Nanobody variants against a DUF3572 family protein

The target is a DUF3572 family protein from Rhodospirillales, and the sequence used may be a single domain of it.

Target sequence: MPPKIPKLGREGAETLALHAVSVIVADDELLTQFMSFTGSGADELRTRITDPDFLGAVLDFVLESDITVEKVAQAAGVALETILIARSQLPGMQVDWTP

Starting nanobody sequence: AVQLQASGGGFVQPGGSLRLSCAASGFPFTLYALGWFRQAPGKEREFVSAIRVLDGTTYYADSVKGRFTISRDNSKNTVYLQMNSLRAEDTATYYCARGRRSGFGVSVAPSEYDVWGQGTQVTVSS

Predicted starting complex, target first:
């Protein structure tokens, strides 16, 4: 029987994205990669953590690498699928068919 | 190693059926979309069908709707394409492919797929 897709809610998705921020800032290589990927500086990580569009971009970065998504899921104590679900509940993600 | 292995092709008469399999390994299967493409000699690869593994949402090219069914078995990291009511124009090499990103996006463009299986031949002939 396939499992139901867990529903995380906006606040749960934001909380998970904040876990991802803490993983990124604790790892100099990830921080450097994140700043390159997003064009963001370290100050934006401190000032934009309440912005759902920014938190979506954080999870986009995480989802670019299987190693990074595994590290964040392990740190947050969640299944890998939960990271993808969290991304879908923040703004800016394309989730539908594209011809 | 990231791999997709397609199998199940063969010869079949018009109106017949075949079931293709695509076994995935080396990556977190549930985070990806997987698709089937086909290519006849002298033609470009064309989109056939795709599935979003996380939630099972399916997509089909108009030419195969109602005849082909894509499905997945997460316990085997495998995607299937059930092909019914086959026609001569379905003759092609069928390729399984993984979407370029681990997000929810699904595309008809082969350039959006970053891992390709070796293909399995389907021949529909009288």
């Amino acid at each position: 029987m396939p499992p139901k897709i867990p529903k995380l809610g906006r606040e749960g998705a934001e909380t998970l994205a904040l876990h991802a921020v803490s993983v990124i800032v604790a790892d100099d290589e990830l921080l450097t990669q994140f700043m390159s990927f997003t064009g963001s500086g370290a100050d934006e990580l401190r000032t934009r953590i309440t912005d759902p569009d920014f938190l979506g971009a954080v999870l986009d970065f995480v989802l670019e690498s299987d190693i990074t998504v595994e590290k964040v899921a392990q740190a947050a104590g969640v299944a890998l699928e939960t990271i993808l679900i969290a991304r879908s509940q923040l703004p800016g993600m394309q989730v539908d068919w594209t011809p | 190693a990231v791999q997709l292995q397609a199998s199940g092709g063969g010869f079949v008469q018009p109106g017949g059926s075949l079931r293709l399999s695509c076994a995935a390994s080396g990556f977190p299967f549930t985070l990806y979309a997987l698709g089937w493409f086909r290519q006849a000699p002298g033609k470009e690869r064309e989109f056939v069908s795709a599935i979003r593994v996380l939630d099972g949402t399916t997509y089909y090219a108009d030419s195969v709707k109602g005849r082909f069914t894509i499905s997945r078995d997460n316990s085997k990291n495998t995607v299937y394409l059930q092909m019914n009511s086959l026609r001569a124009e379905d003759t092609a090499t069928y390729y399984c492919a993984r979407g370029r990103r681990s997000g929810f996006g699904v595309s008809v463009a082969p350039s959006e797929y970053d891992v390709w299986g070796q293909g399995t031949q389907v021949t529909v002939s009288s």

The site has two parts. One is a helical face, where the target's Leu63, Val69, Leu80 and Leu84 lie among the acidic Glu64, Asp66, Glu70 and Glu81. The other is the C-terminal tail, from Met93 to Pro99, which includes Trp97. The starting nanobody sets CDR1 against the helices, while CDR2 and CDR3 reach both parts. Numbering is sequential along each chain and follows no antibody scheme. All structures and binding effects here are computed rather than measured.

1. The first swap is Y59E, in CDR2, where the binder's tyrosine rests against the target's Trp97. The variant ranks worse than the starting design, which remains the running best. It cannot be placed reliably on the target, but a charged glutamate is probably a poor substitute for an aromatic ring beside an indole.

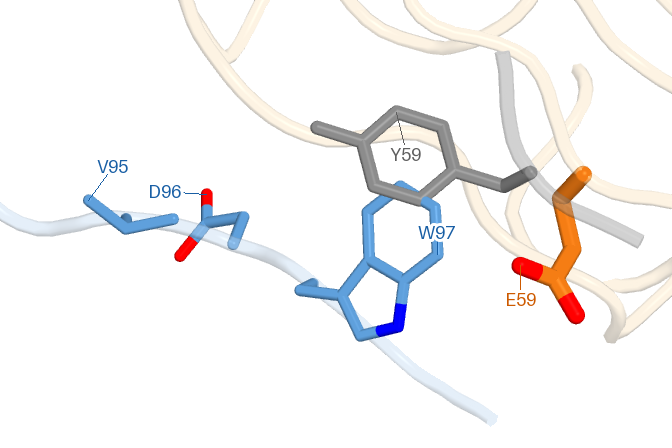
Y59E near the target's Val95, Asp96 and Trp97, with the old side chain in gray, the new one in orange and target residues in blue. Dashes in these pictures mark polar contacts in a single prediction; a bond that most other predictions lack is treated as absent in the text.

2. F104G strips away a CDR3 ring that lies against the target's Leu84, Ser88 and Met93. Predicted binding is about the same, and the swap is not kept. Glycine makes no lasting contact, so the phenylalanine seems to contribute less than its position suggests.

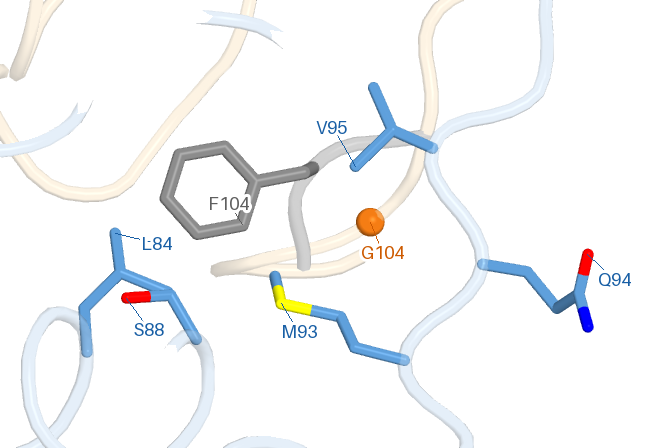
F104G with the target's Leu84, Ser88 and Met93.

3. Also in CDR3, V106H replaces a valine that leans on the target's Trp97. This variant ranks roughly level with the running best, so valine stays. The histidine only grazes the target's Asp96 and Trp97, suggesting that some loosening of this contact is tolerated.

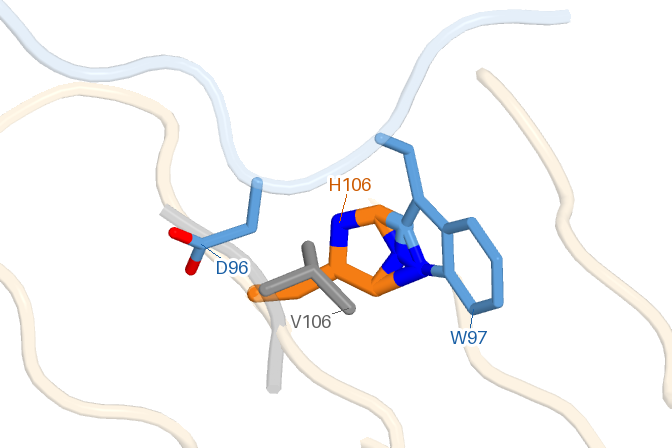
V106H beside the target's Asp96 and Trp97.

4. The binder's Phe27, in CDR1, just brushes the target's Asp66, and F27V makes it smaller. The swap is predicted to weaken binding. No dependable pose emerges, and so faint a contact hardly explains the loss; the ring may instead support the shape of CDR1.

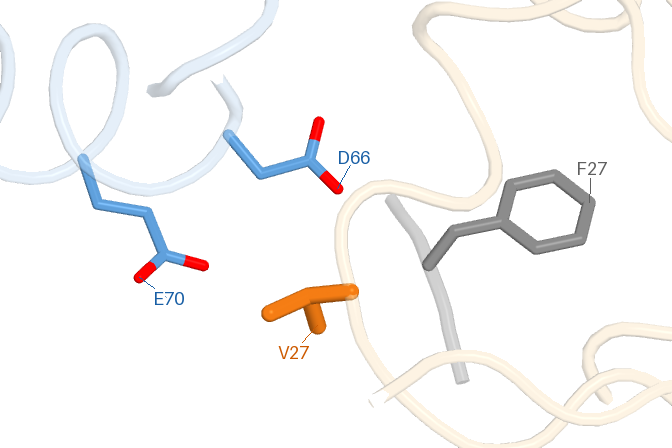
F27V with the target's Asp66 and Glu70.

5. R52Y puts an aromatic ring in place of a CDR2 arginine that has only a glancing contact with the target's Val95. It scores below the running best. The binding mode is uncertain, though losing a positive charge near the target's Asp96 is one possible cause.

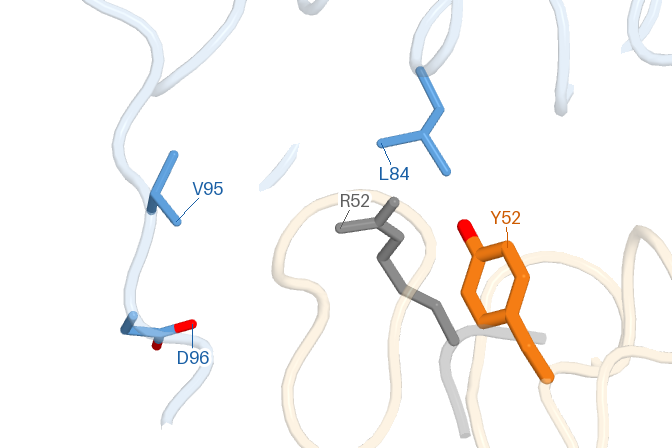
R52Y near the target's Leu84, Val95 and Asp96.

6. S102D changes a CDR3 serine that hydrogen-bonds to the backbone of the target's Leu63. The variant is predicted to bind more weakly. Its placement is unreliable, but aspartate cannot donate a hydrogen bond as serine does, and its charge may be unwelcome near the target's Glu64 and Asp66.

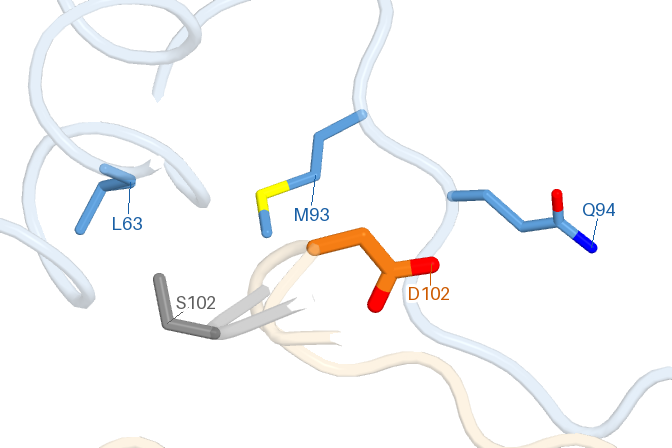
S102D, laid onto the earlier design's pose, with the target's Leu63, Met93 and Gln94.

7. R52H returns to the binder arginine that skims the target's Val95. The result ranks worse, and the complex is poorly defined. Since neither tyrosine nor histidine can stand in, arginine's reach or its dependable positive charge probably matters.

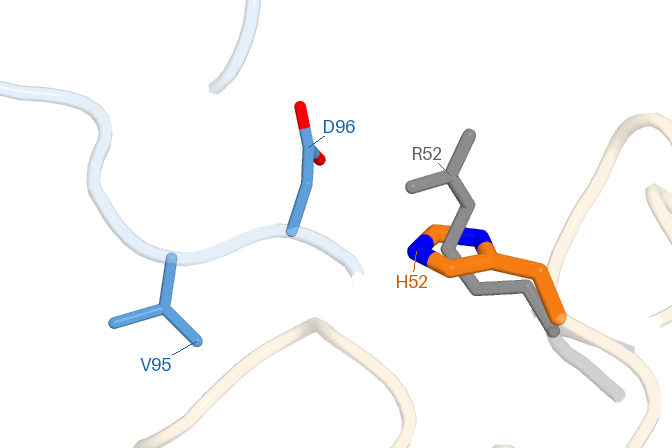
R52H beside the target's Val95 and Asp96.

8. In CDR1, L31M alters a leucine nestled among the target's Val69, Leu80 and Leu84. This is predicted to diminish binding. There is no trustworthy pose to inspect, but both residues are hydrophobic, so the patch may prefer leucine's branched shape to a longer, more flexible chain.

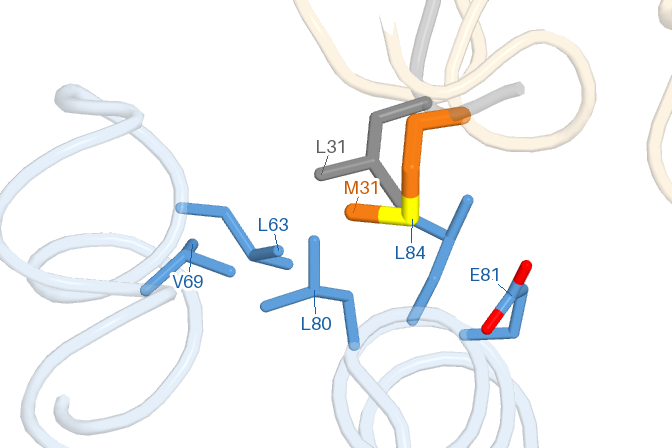
L31M among the target's Leu63, Val69, Leu80 and Leu84.

9. P28K replaces a CDR1 proline that sits against the target's Asp66. The variant is predicted to bind more tightly and becomes the running best. The binder's Lys28 makes a backbone hydrogen bond to the target's Asp66, lies along Asp66, Glu70 and Leu80, and forms a salt bridge with Glu70. A long, positive side chain plausibly suits this acidic edge.

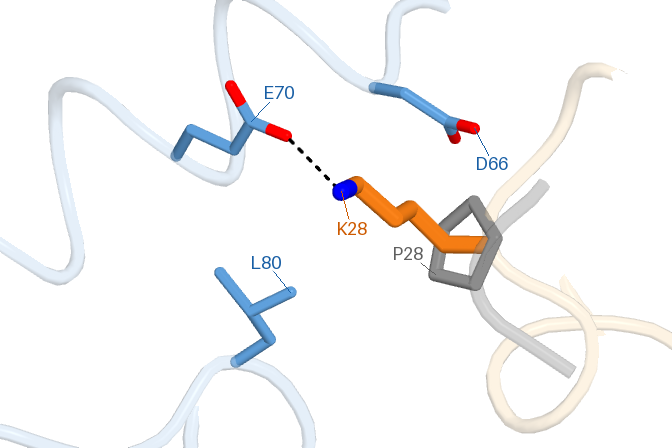
P28K with the target's Asp66, Glu70 and Leu80.

10. With that lysine in place, T30G removes a CDR1 side chain that both touches and hydrogen-bonds to the target's Glu81. It scores below the running best and is dropped. No pose can be assigned with confidence; the lost hydrogen bond and a floppier loop are both reasonable explanations.

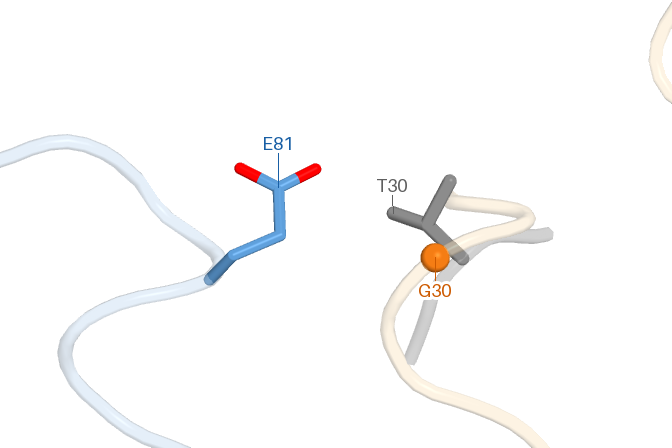
T30G beside the target's Glu81.

11. Four CDR3 swaps come together: G99L, G105R, S107T and V108D. Beforehand, neither glycine holds a contact, while the binder's Ser107 grazes the target's Trp97 and its Val108 rests on that ring. The set is predicted to strengthen binding, and all four are carried forward. The binder's Arg105 now lies against the target's Val95, and its Thr107 meets the target's Thr98 and hydrogen-bonds to that residue's backbone. Its Asp108 contacts the target's Trp97 and Pro99, whereas its Leu99 finds no steady partner. The binder's Arg101 also gains a hydrogen bond to the target's Leu63 backbone and a salt bridge with Asp66. A fuller grip on the tail is a likely reason, but no single swap can take the credit.

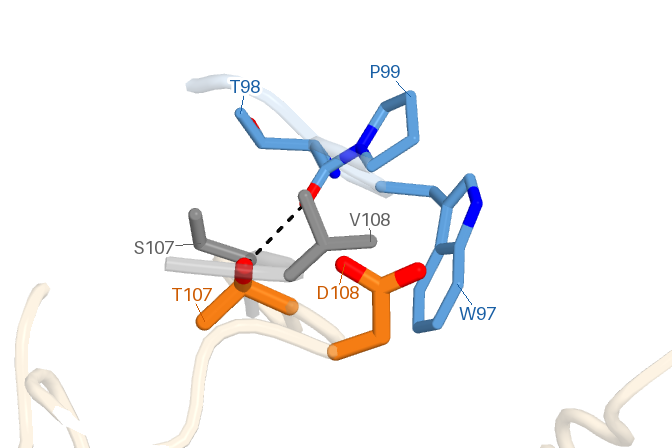
V108D and S107T with the target's Trp97, Thr98 and Pro99.

12. K28P restores the binder's original proline, replacing the lysine that engages the target's Asp66, Glu70 and Leu80. This variant ranks better and takes over as the running best. Proline keeps only the packing against Asp66, while the binder's Arg105 gains a hydrogen bond to the target's Thr98. The local contacts do not explain the gain. Lysine is favored with the original CDR3 and proline with the altered one, so the preference appears to depend on the rest of the binder.

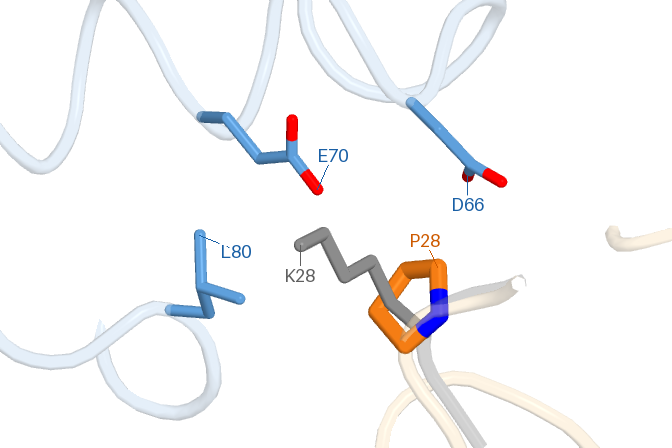
K28P with the target's Asp66, Glu70 and Leu80.

13. The next variant combines P28L, R52Q, F104Y and D114N. In the running best, the proline touches the target's Asp66, the arginine brushes its Asp96, the phenylalanine lies on its Leu84, Ser88 and Met93, and the aspartate has no stable contact. Together the swaps are predicted to weaken binding, and none is kept. The new leucine adds a backbone hydrogen bond to the target's Asp66 and reaches Leu80, and the tyrosine keeps the old ring's partners, while neither glutamine nor asparagine engages the target. The binder's Leu31 trades the target's Leu80 for Glu81, its Thr30 stops packing against Glu81, and its Val106 loses a backbone hydrogen bond with the target's Asp96. Removing the arginine is a natural suspect, given the earlier swaps there, but its effect is not isolated.

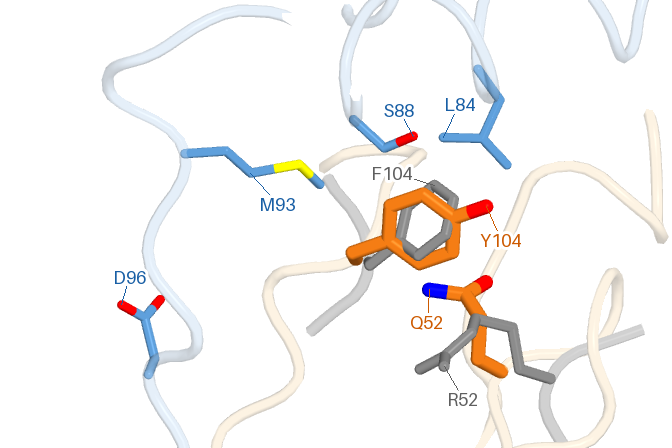
F104Y and R52Q with the target's Leu84, Ser88, Met93 and Asp96.

14. Y32F, F104Y, V106A and D108S are made together. The binder's Tyr32 touches and hydrogen-bonds to the target's Asp66, and its Phe104 covers the target's Leu84, Ser88 and Met93. Its Val106 pairs backbone to backbone with the target's Asp96 and Thr98 and leans on Trp97, while its Asp108 meets the target's Trp97 and Pro99. The variant scores far below the running best and yields no credible pose. Losing the hydroxyl that bonds to Asp66 and trimming two side chains around Trp97 could both contribute, though the effects cannot be separated.

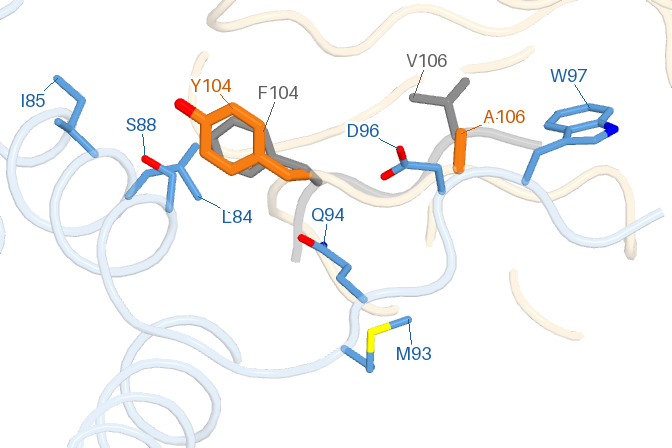
F104Y and V106A with the target's Leu84, Ser88, Met93, Asp96 and Trp97.

15. L54A shortens a CDR2 leucine that presses against the target's Ile5, Glu81 and Leu84. The swap is predicted to boost binding and joins the running best. Alanine only skims those residues and the target's Ile85, and the binder's Leu31 loses its contact with the target's Leu84. Reduced packing does not account for an improvement; perhaps the larger leucine crowds this spot and hinders the fit elsewhere.

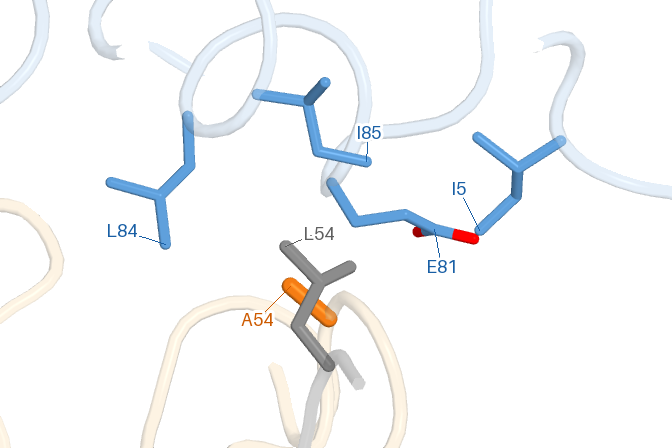
L54A with the target's Ile5, Glu81, Leu84 and Ile85.

16. V106Y replaces the CDR3 valine that rests on the target's Trp97 and shares backbone hydrogen bonds with Asp96 and Thr98. It ranks far worse, leaving the running best unchanged. The tyrosine holds no contact and the nanobody shifts. The binder's Phe47 and Tyr59 leave the target's Trp97, and its Phe104 leaves the target's Leu84, which its Leu31 regains. Histidine is tolerated here in the starting design, so either tyrosine is too large or the altered CDR3 leaves less room.

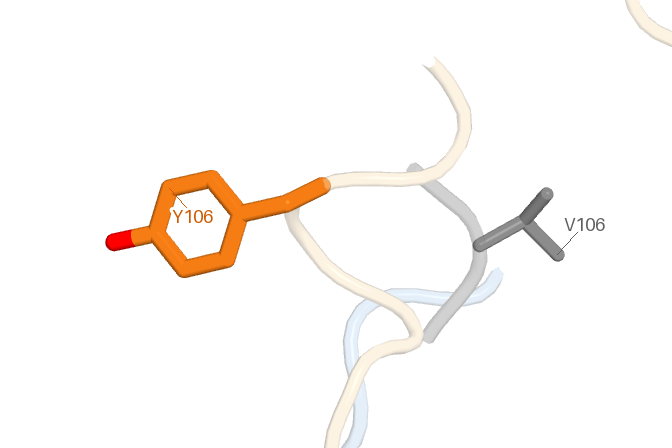
V106Y, with the old binder laid onto the new pose and no target residue close enough to be drawn.

The best design overall is variant 15, which carries L54A, G99L, G105R, S107T and V108D. It ranks far better than the start, and its interface is predicted with confidence.

Final nanobody sequence: AVQLQASGGGFVQPGGSLRLSCAASGFPFTLYALGWFRQAPGKEREFVSAIRVADGTTYYADSVKGRFTISRDNSKNTVYLQMNSLRAEDTATYYCARLRRSGFRVTDAPSEYDVWGQGTQVTVSS

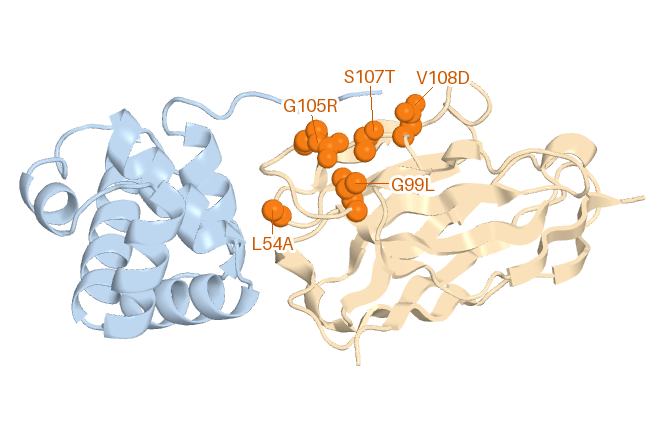
The whole final complex, with the target in pale blue, the binder in pale orange and the side chains that differ from the start as orange spheres.

On the helical face, the predictions favor a branched hydrophobic residue with polar neighbors. The binder's Leu31 fits against the target's Val69 and Leu80, while its Thr30 and Tyr32 offer hydrogen bonds to the target's Glu81 and Asp66, respectively. Its Arg101 supplies a positive partner for the same Asp66. Small alanine is preferred to leucine at binder position 54, and the choice of proline or lysine at 28 appears to depend on CDR3. The binder's Phe104 ring seems dispensable, at least in the starting design.

Along the tail, the predictions favor surrounding the target's Trp97 with the binder's aromatic Phe47 and Tyr59 and a compact Val106. The binder's Arg52 forms a salt bridge with the target's Asp96, and CDR3 pairs with the tail's backbone, with its Leu99, Arg105, Thr107 and Asp108 supported only as a set. In the binder, the predictions argue against acidic swaps at 59 and 102, replacing Arg52, shrinking Phe27 or Thr30, methionine at 31 and, especially, tyrosine at 106.